The target is the IIA component of a glucose-subfamily phosphotransferase system from Erysipelotrichaceae: MKLMFKNLFKPKPVDFAAPFKGRIMTLDEVPDPVFSSKSMGDGFALEMLEGKVLSPVSGKIVAVFPTGHAIGIKADDRNEYLIHLGLDTVNFKGEGFAVHVVLDQRVNPGDPLVDVDLEFFKKHKVSMVCPILVVNANSRKIRLLKEGVVQSQEKDFLAITA

The starting binder is a nanobody of 124 residues: EVQLVESGGRLVRTGGSLRLSCAASGFIDSIGVVGWFRQAPGKEREVVAAIHWNFDATWHADFVKGRFTISRDNAKNTVYLQMNSLKPEDTAVYYCAASRLDEISTSASDYDYWGQGTQVTVSS

Modelled complex:
Amino acid sequence: MKLMFKNLFKPKPVDFAAPFKGRIMTLDEVPDPVFSSKSMGDGFALEMLEGKVLSPVSGKIVAVFPTGHAIGIKADDRNEYLIHLGLDTVNFKGEGFAVHVVLDQRVNPGDPLVDVDLEFFKKHKVSMVCPILVVNANSRKIRLLKEGVVQSQEKDFLAITA
Amino acid sequence: EVQLVESGGRLVRTGGSLRLSCAASGFIDSIGVVGWFRQAPGKEREVVAAIHWNFDATWHADFVKGRFTISRDNAKNTVYLQMNSLKPEDTAVYYCAASRLDEISTSASDYDYWGQGTQVTVSS
């Protein structure tokens, strides 16, 4: 009975493919209180290991920040994601980012969003820890189903539960 | 360049509600983030809440979570602060501020434009 109830209540992964190869982190581990407080939404972070950022979901681009450091996507499942590339990277005013999408563009998993010049940010000693928030999570919680490194477009590591 | 005008501050009783408005004019295309700050007598100015101008992401300080809600109406170039369950310690001058950066910040020094403030007084 105990084992059967455990399997019945296992969180179902959200339809979300890793946008880049990265090391999984909790929001609590992000050294920036704007993100770690979860006030902008629950979420997680990926420490970027490769600079090709691909769409994690099927949906619509709802924000392209002018400096290219963040992209907002409203997924077809109605989750609204903010993908923030690095910490304090807004201060580089677009340098290091090549954006491939525009507002209102439809995207599918694997579609290119941003090319990030990781060597540029490494040279400037900038953290490429990338918070990924569900800005409309409300009372729902983000659950990480895996630790360590995810490959680009890897699925089934993230759940969003009530 | 950008002008911000707060309105709606007044005297209210403990447990009451109040909505503040911040109307933006001038070169509003330069606005990335709008925040509400407050300053009580003898204290430093502190951030209350902030909102991206062009994206539905908001931030609220822990001391107002569940009581205050920031929102915007871009058709009116206006940002609001809905304040519920008011307490005497919420008594302060409330300031609207705008930053050209597309990044929510809790530091007042990151905000480029400031309103003149509106007084909120919460009585016992």

The nanobody reaches the site mainly through CDR2 and CDR3. In CDR2, F55 lies on a largely hydrophobic patch formed by target V62, A63, F65, G72, L82 and V135. Binder H52 also meets target F65, while binder W59 covers target V34, S39 and M40, and framework H60 makes a backbone hydrogen bond to target S39. In CDR3, D102 rests against target F65 and P66, E103 hydrogen-bonds to target H69 and H84, and I104 touches target V34 and M40.

Numbering is sequential along each chain and follows no antibody scheme. All structures and binding effects here are computed rather than measured, and may be mistaken. Each trial modifies the baseline, the best design so far, and is compared with it.

## Trial 1: A hydroxyl at position 55

F55Y adds a hydroxyl to the CDR2 ring lying among target A63, F65, L82 and their neighbours. Does it improve or worsen predicted binding?

Result: It worsens it greatly, and the baseline stands. The variant has no reliable placement on the target, so its contacts are unknown. One possibility is that, in this design, the hydroxyl would be buried without a hydrogen-bond partner.

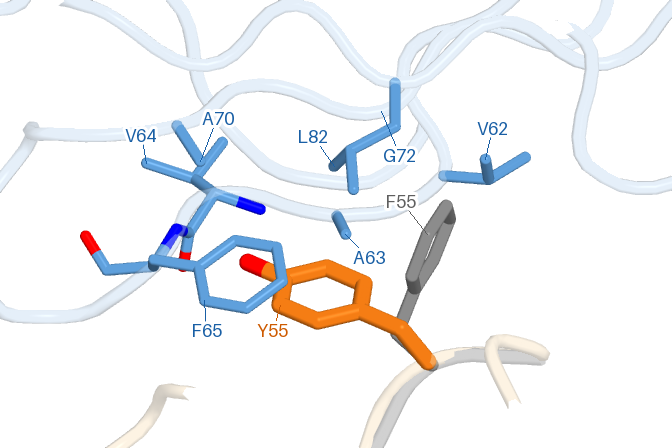
F55Y is laid onto the earlier design's pose near target A63, F65 and L82, with the old side chain gray, the new one orange and target residues blue. Throughout, dashed lines are the polar contacts of just the one model drawn; the text counts only contacts that most of the models share.

## Trial 2: Positions 58 and 101

Binder T58 in CDR2 grazes target S39 and M40, and binder L101 in CDR3 just reaches target N91. Which direction does predicted binding move with T58S+L101Y?

Result: Sharply downward, so neither substitution is kept. No dependable bound structure emerges. Such light original contacts do not explain the loss, and we cannot separate the missing methyl from the added ring.

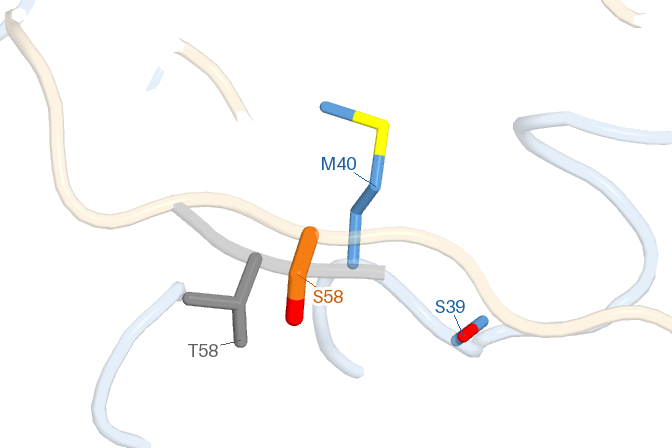
T58S is shown beside target S39 and M40.

## Trial 3: Two CDR2 rings

F55L+W59S replaces the ring on the target's hydrophobic patch and the indole covering target V34, S39 and M40. Would it disrupt binding?

Result: Yes, severe disruption is predicted, and both rings stay. The variant's position on the target is uncertain. Losing so much nonpolar surface is a likely cause, although either substitution could account for most of it.

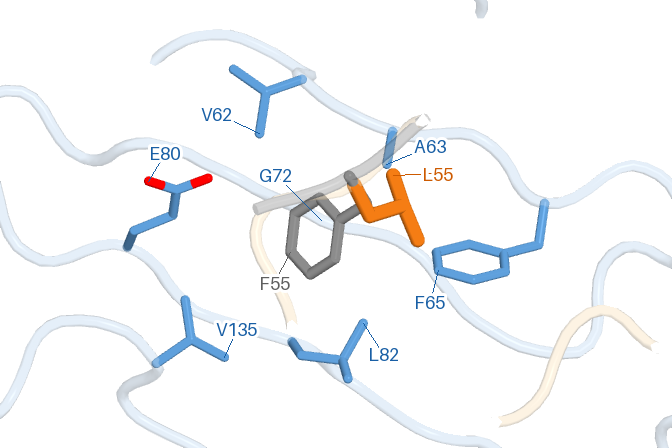
F55L is laid onto the earlier design's pose near target V62, F65, L82 and V135.

## Trial 4: Phenylalanine at position 52

Binder H52 in CDR2 leans against target F65. Should the H52F variant bind worse than the baseline?

Result: No, it is predicted to bind far better, and it becomes the baseline. Binder F52 meets the same target residue, F65. The gain probably reflects the quality of that contact, since a phenyl ring offers more nonpolar surface than histidine and has no nitrogens to pull out of water.

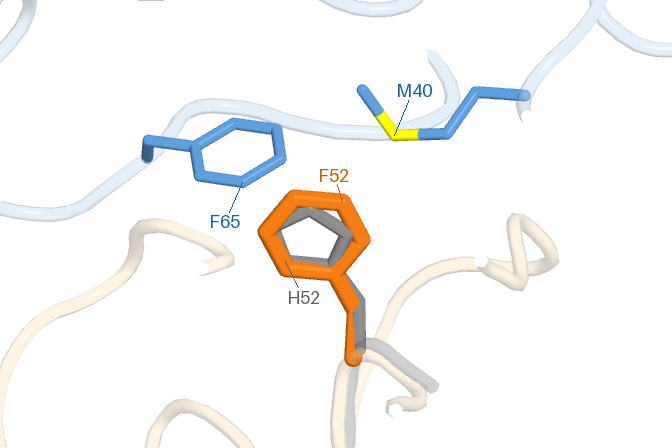
H52F is shown with target M40 and F65.

## Trial 5: Aliphatic residues in CDR2

Binder F52 and F55 both touch target F65, with F55 also covering the surrounding patch. Consider the statement that F52L+F55V would impair recognition of the target. True?

Result: True, predicted recognition is badly impaired, and the baseline is unchanged. No trustworthy complex is obtained. Leucine and valine are both hydrophobic, which suggests that size or a flat ring matters at one or both positions.

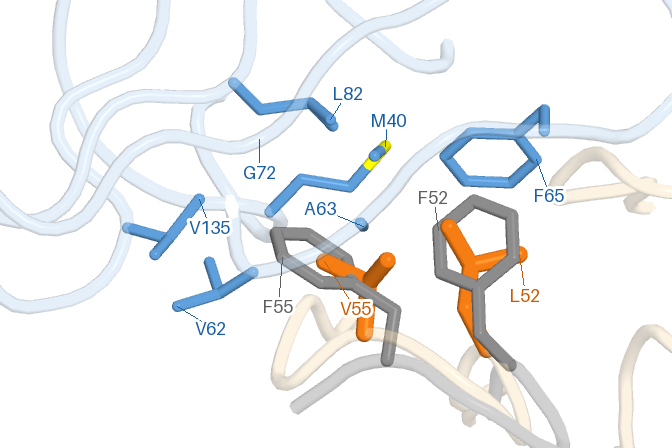
F52L+F55V is shown with target M40, A63, F65 and L82.

## Trial 6: Positions 102 and 104

In the baseline's CDR3, D102 touches target F65 and P66 and makes a backbone hydrogen bond to target H69, while I104 meets target V34 and M40. Can you tell whether D102V+I104L improves or worsens binding?

Result: Predicted binding is much worse, and the pair is dropped. The variant cannot be placed with confidence. Valine removes a charge and leucine moves a branch point, so either might disturb the loop's fit.

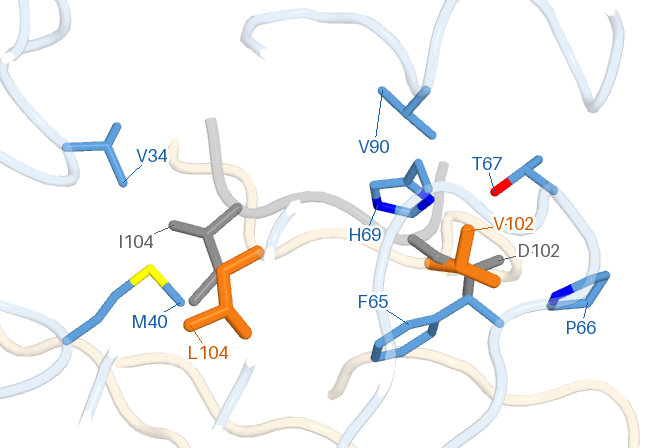
D102V+I104L is shown with target V34, M40, F65, P66 and H69.

## Trial 7: Positions 52 and 103

Binder F52 contacts target F65. In CDR3, E103 hydrogen-bonds to target H69 and H84 and touches target V90. Which way does predicted binding move with F52H+E103Q?

Result: Steeply downward, so F52 and E103 remain. There is no reliable structure to inspect. Undoing the gain from trial 4 could suffice as an explanation. A neutral amide may also suit the target histidines less well than a carboxylate, but this trial does not isolate that effect.

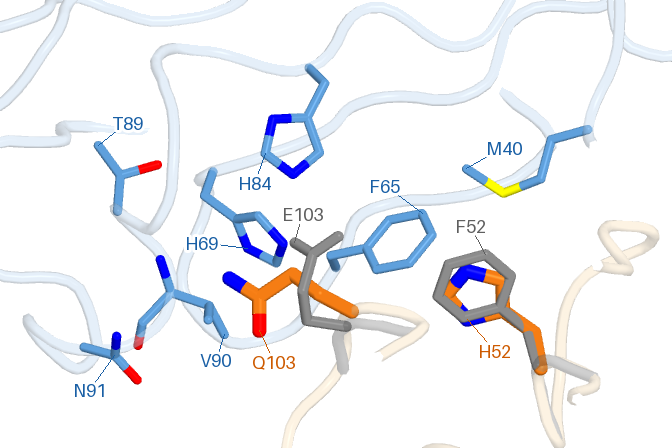
F52H+E103Q is laid onto the earlier design's pose near target F65, H69, H84 and V90.

## Trial 8: Positions 55 and 58

Binder F55 occupies the hydrophobic patch, and binder T58 brushes target S39 and M40. Would F55Y+T58A disrupt binding?

Result: No, it enhances predicted binding, and both substitutions enter the baseline. Binder Y55 keeps target A63, F65 and L82, gives up V62, G72 and V135, and now touches and hydrogen-bonds to target E80. Binder A58 makes the same faint contacts as threonine. Next door, W59 gains a hydrogen bond to target S37 and loses contact with target M40.

Recall that F55Y fares very poorly in trial 1, alongside binder H52 and T58. Perhaps F52, the smaller A58 or both let the loop settle where the hydroxyl finds a partner. The same substitution can have a different value when its neighbours change.

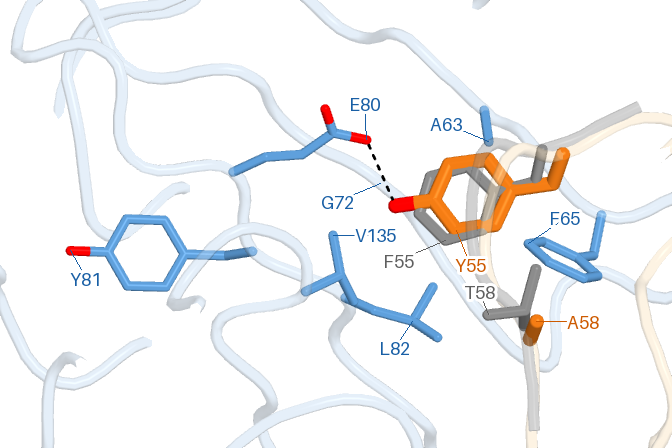
F55Y+T58A is shown with target A63, F65, E80 and L82.

## Trial 9: Serine at position 55

Binder Y55 rests on target A63, F65 and L82 and hydrogen-bonds to target E80. Should the Y55S variant bind worse than the baseline?

Result: Yes, far worse by prediction, so tyrosine stays. No convincing bound arrangement is found. Serine keeps a hydroxyl but is probably too short to reach target E80 or cover the patch.

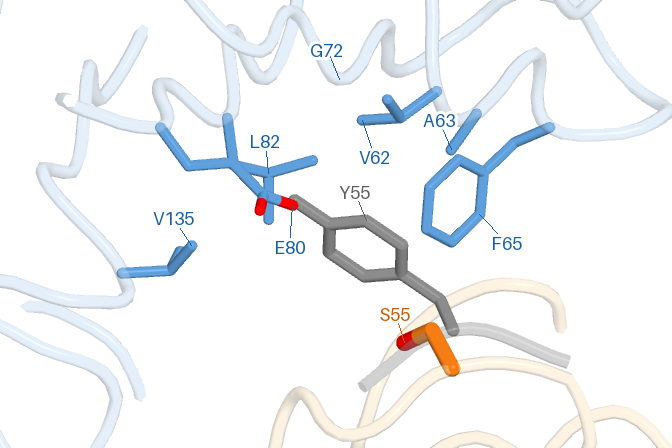
Y55S is laid onto the earlier design's pose near target A63, F65, E80 and L82.

## Trial 10: Positions 55 and 104

Binder Y55 spans the patch to target E80, and binder I104 now touches only target V34. Suppose we claim that Y55N+I104V would impair recognition. True?

Result: True, the predicted impairment is large, and neither substitution is carried forward. The new contacts cannot be assigned reliably. Both side chains shrink, and trial 9 suggests that losing the ring could be enough, leaving valine's effect unknown.

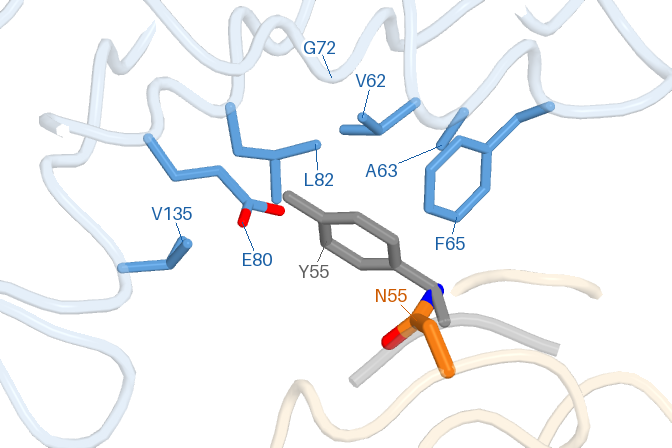
Y55N is laid onto the earlier design's pose near target F65, E80 and L82.

## Trial 11: Tryptophan at position 52

F52W enlarges the CDR2 ring that sits against target F65. Does it improve or worsen predicted binding?

Result: Neither; it looks about neutral, and the baseline keeps F52. Binder W52 retains target F65 and also reaches target M40 and L82. There appears to be room for an indole, but touching more residues brings no clear predicted benefit.

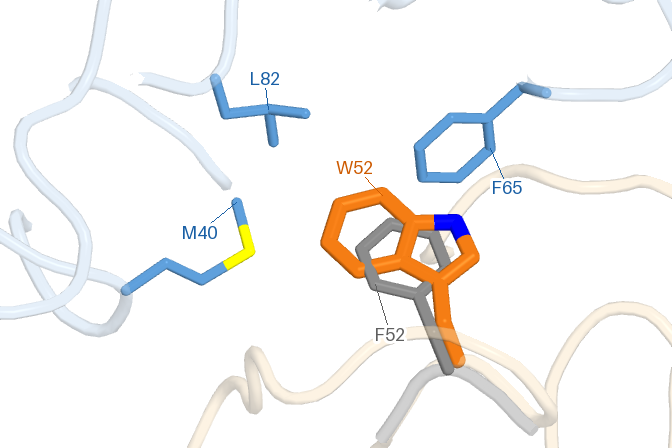
F52W is shown with target M40, F65 and L82.

## Trial 12: Positions 58 and 104

Binder A58 skims target S39 and M40, while binder I104 rests against target V34. Which direction does predicted binding move with A58T+I104L?

Result: Far downward, and the baseline holds. Binder T58 makes the same slight contacts as alanine, while binder L104 meets target M40 instead of V34. Leucine may fit poorly, consistent with trial 6, or threonine may be a poor neighbour for binder Y55, consistent with trial 1. The pair leaves both readings open.

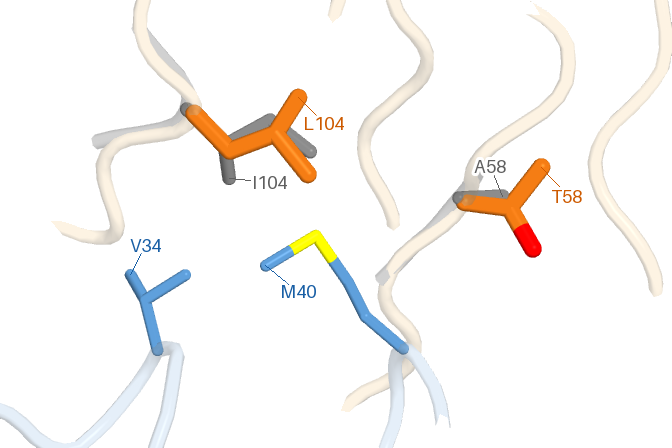
A58T+I104L is shown with target V34 and M40.

## Trial 13: Positions 103 and 107

In CDR3, E103 hydrogen-bonds to target H69 and H84 and lies against target H84 and V90. Binder S107 has no lasting target contact. Would E103D+S107K disrupt binding?

Result: No, predicted binding improves, and the pair joins the baseline. Binder D103 preserves those interactions and adds close packing with target H69, while binder K107 makes no steady contact. The shorter acid may fit the histidines more snugly, but lysine could contribute through overall charge or loop shape, so neither earns sole credit.

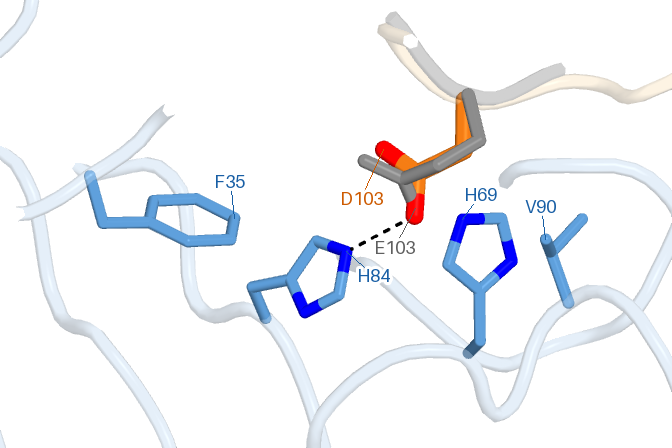
E103D is shown with target F35, H69, H84 and V90.

## Trial 14: Methionine in CDR1

The binder's own V34, in CDR1, has no persistent contact with the target. Should the V34M variant bind worse than the baseline?

Result: No, it is expected to bind about the same, and valine is retained. Binder M34 does not engage the target either, which probably explains the indifference.

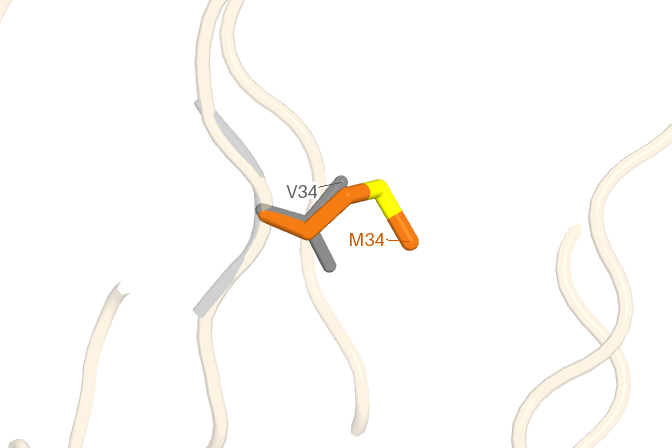
Binder V34M is shown with no target residue close enough to be drawn.

## Trial 15: Positions 101 and 102

In CDR3, L101 lightly brushes target V90 and N91. Its neighbour D102 contacts target F65 and P66 and has a backbone hydrogen bond to target H69. Is it true that L101F+D102G would impair recognition?

Result: True, predicted recognition is impaired, and the pair is set aside. Binder F101 reaches target P66, but binder G102 loses the aspartate's contacts and the backbone bond, and only grazes target V90. Glycine's flexibility or the bulkier ring may rearrange the loop.

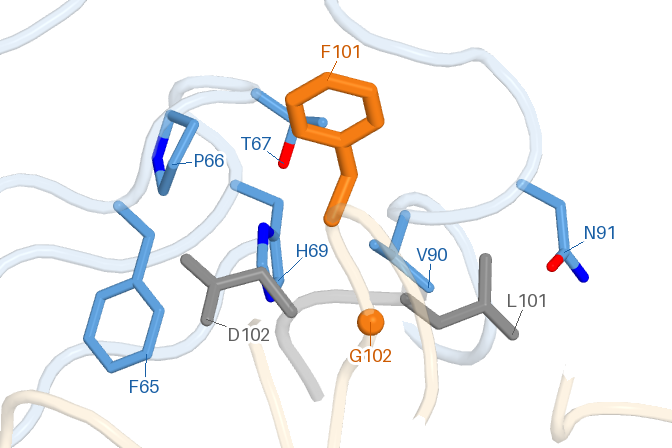
L101F+D102G is shown with target F65, P66, H69, V90 and N91.

## What this target wants

The best design carries H52F+F55Y+T58A+E103D+S107K and is predicted to bind far better than the start, with a confidently modelled interface.

Its sequence is: EVQLVESGGRLVRTGGSLRLSCAASGFIDSIGVVGWFRQAPGKEREVVAAIFWNYDAAWHADFVKGRFTISRDNAKNTVYLQMNSLKPEDTAVYYCAASRLDDISTKASDYDYWGQGTQVTVSS

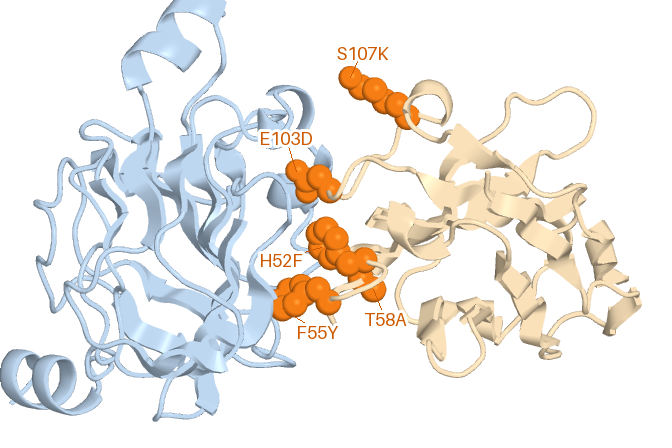
The whole final complex is shown with the target pale blue, the binder pale orange and the side chains that differ from the start as orange spheres.

The predictions favor two aromatic binder residues around target F65. At binder position 52, phenylalanine does far better than histidine, and tryptophan does about as well as phenylalanine. At 55, every variant without a ring fares poorly. Tyrosine there reaches target E80, but it is favored only in the company of binder F52 and A58. Binder W59 and the backbone bond from H60 hold the stretch from target V34 to S39, though neither is tested alone.

In CDR3, the predictions favor an acid at 103 facing target H69 and H84, with aspartate paired with binder K107 doing best. On either side, they favor keeping D102 against target F65 and P66, and I104 against target V34 and M40, although this evidence comes from paired substitutions. They argue against shrinking the CDR2 rings, and against assuming that a similar side chain or a lightly contacting position makes a substitution safe.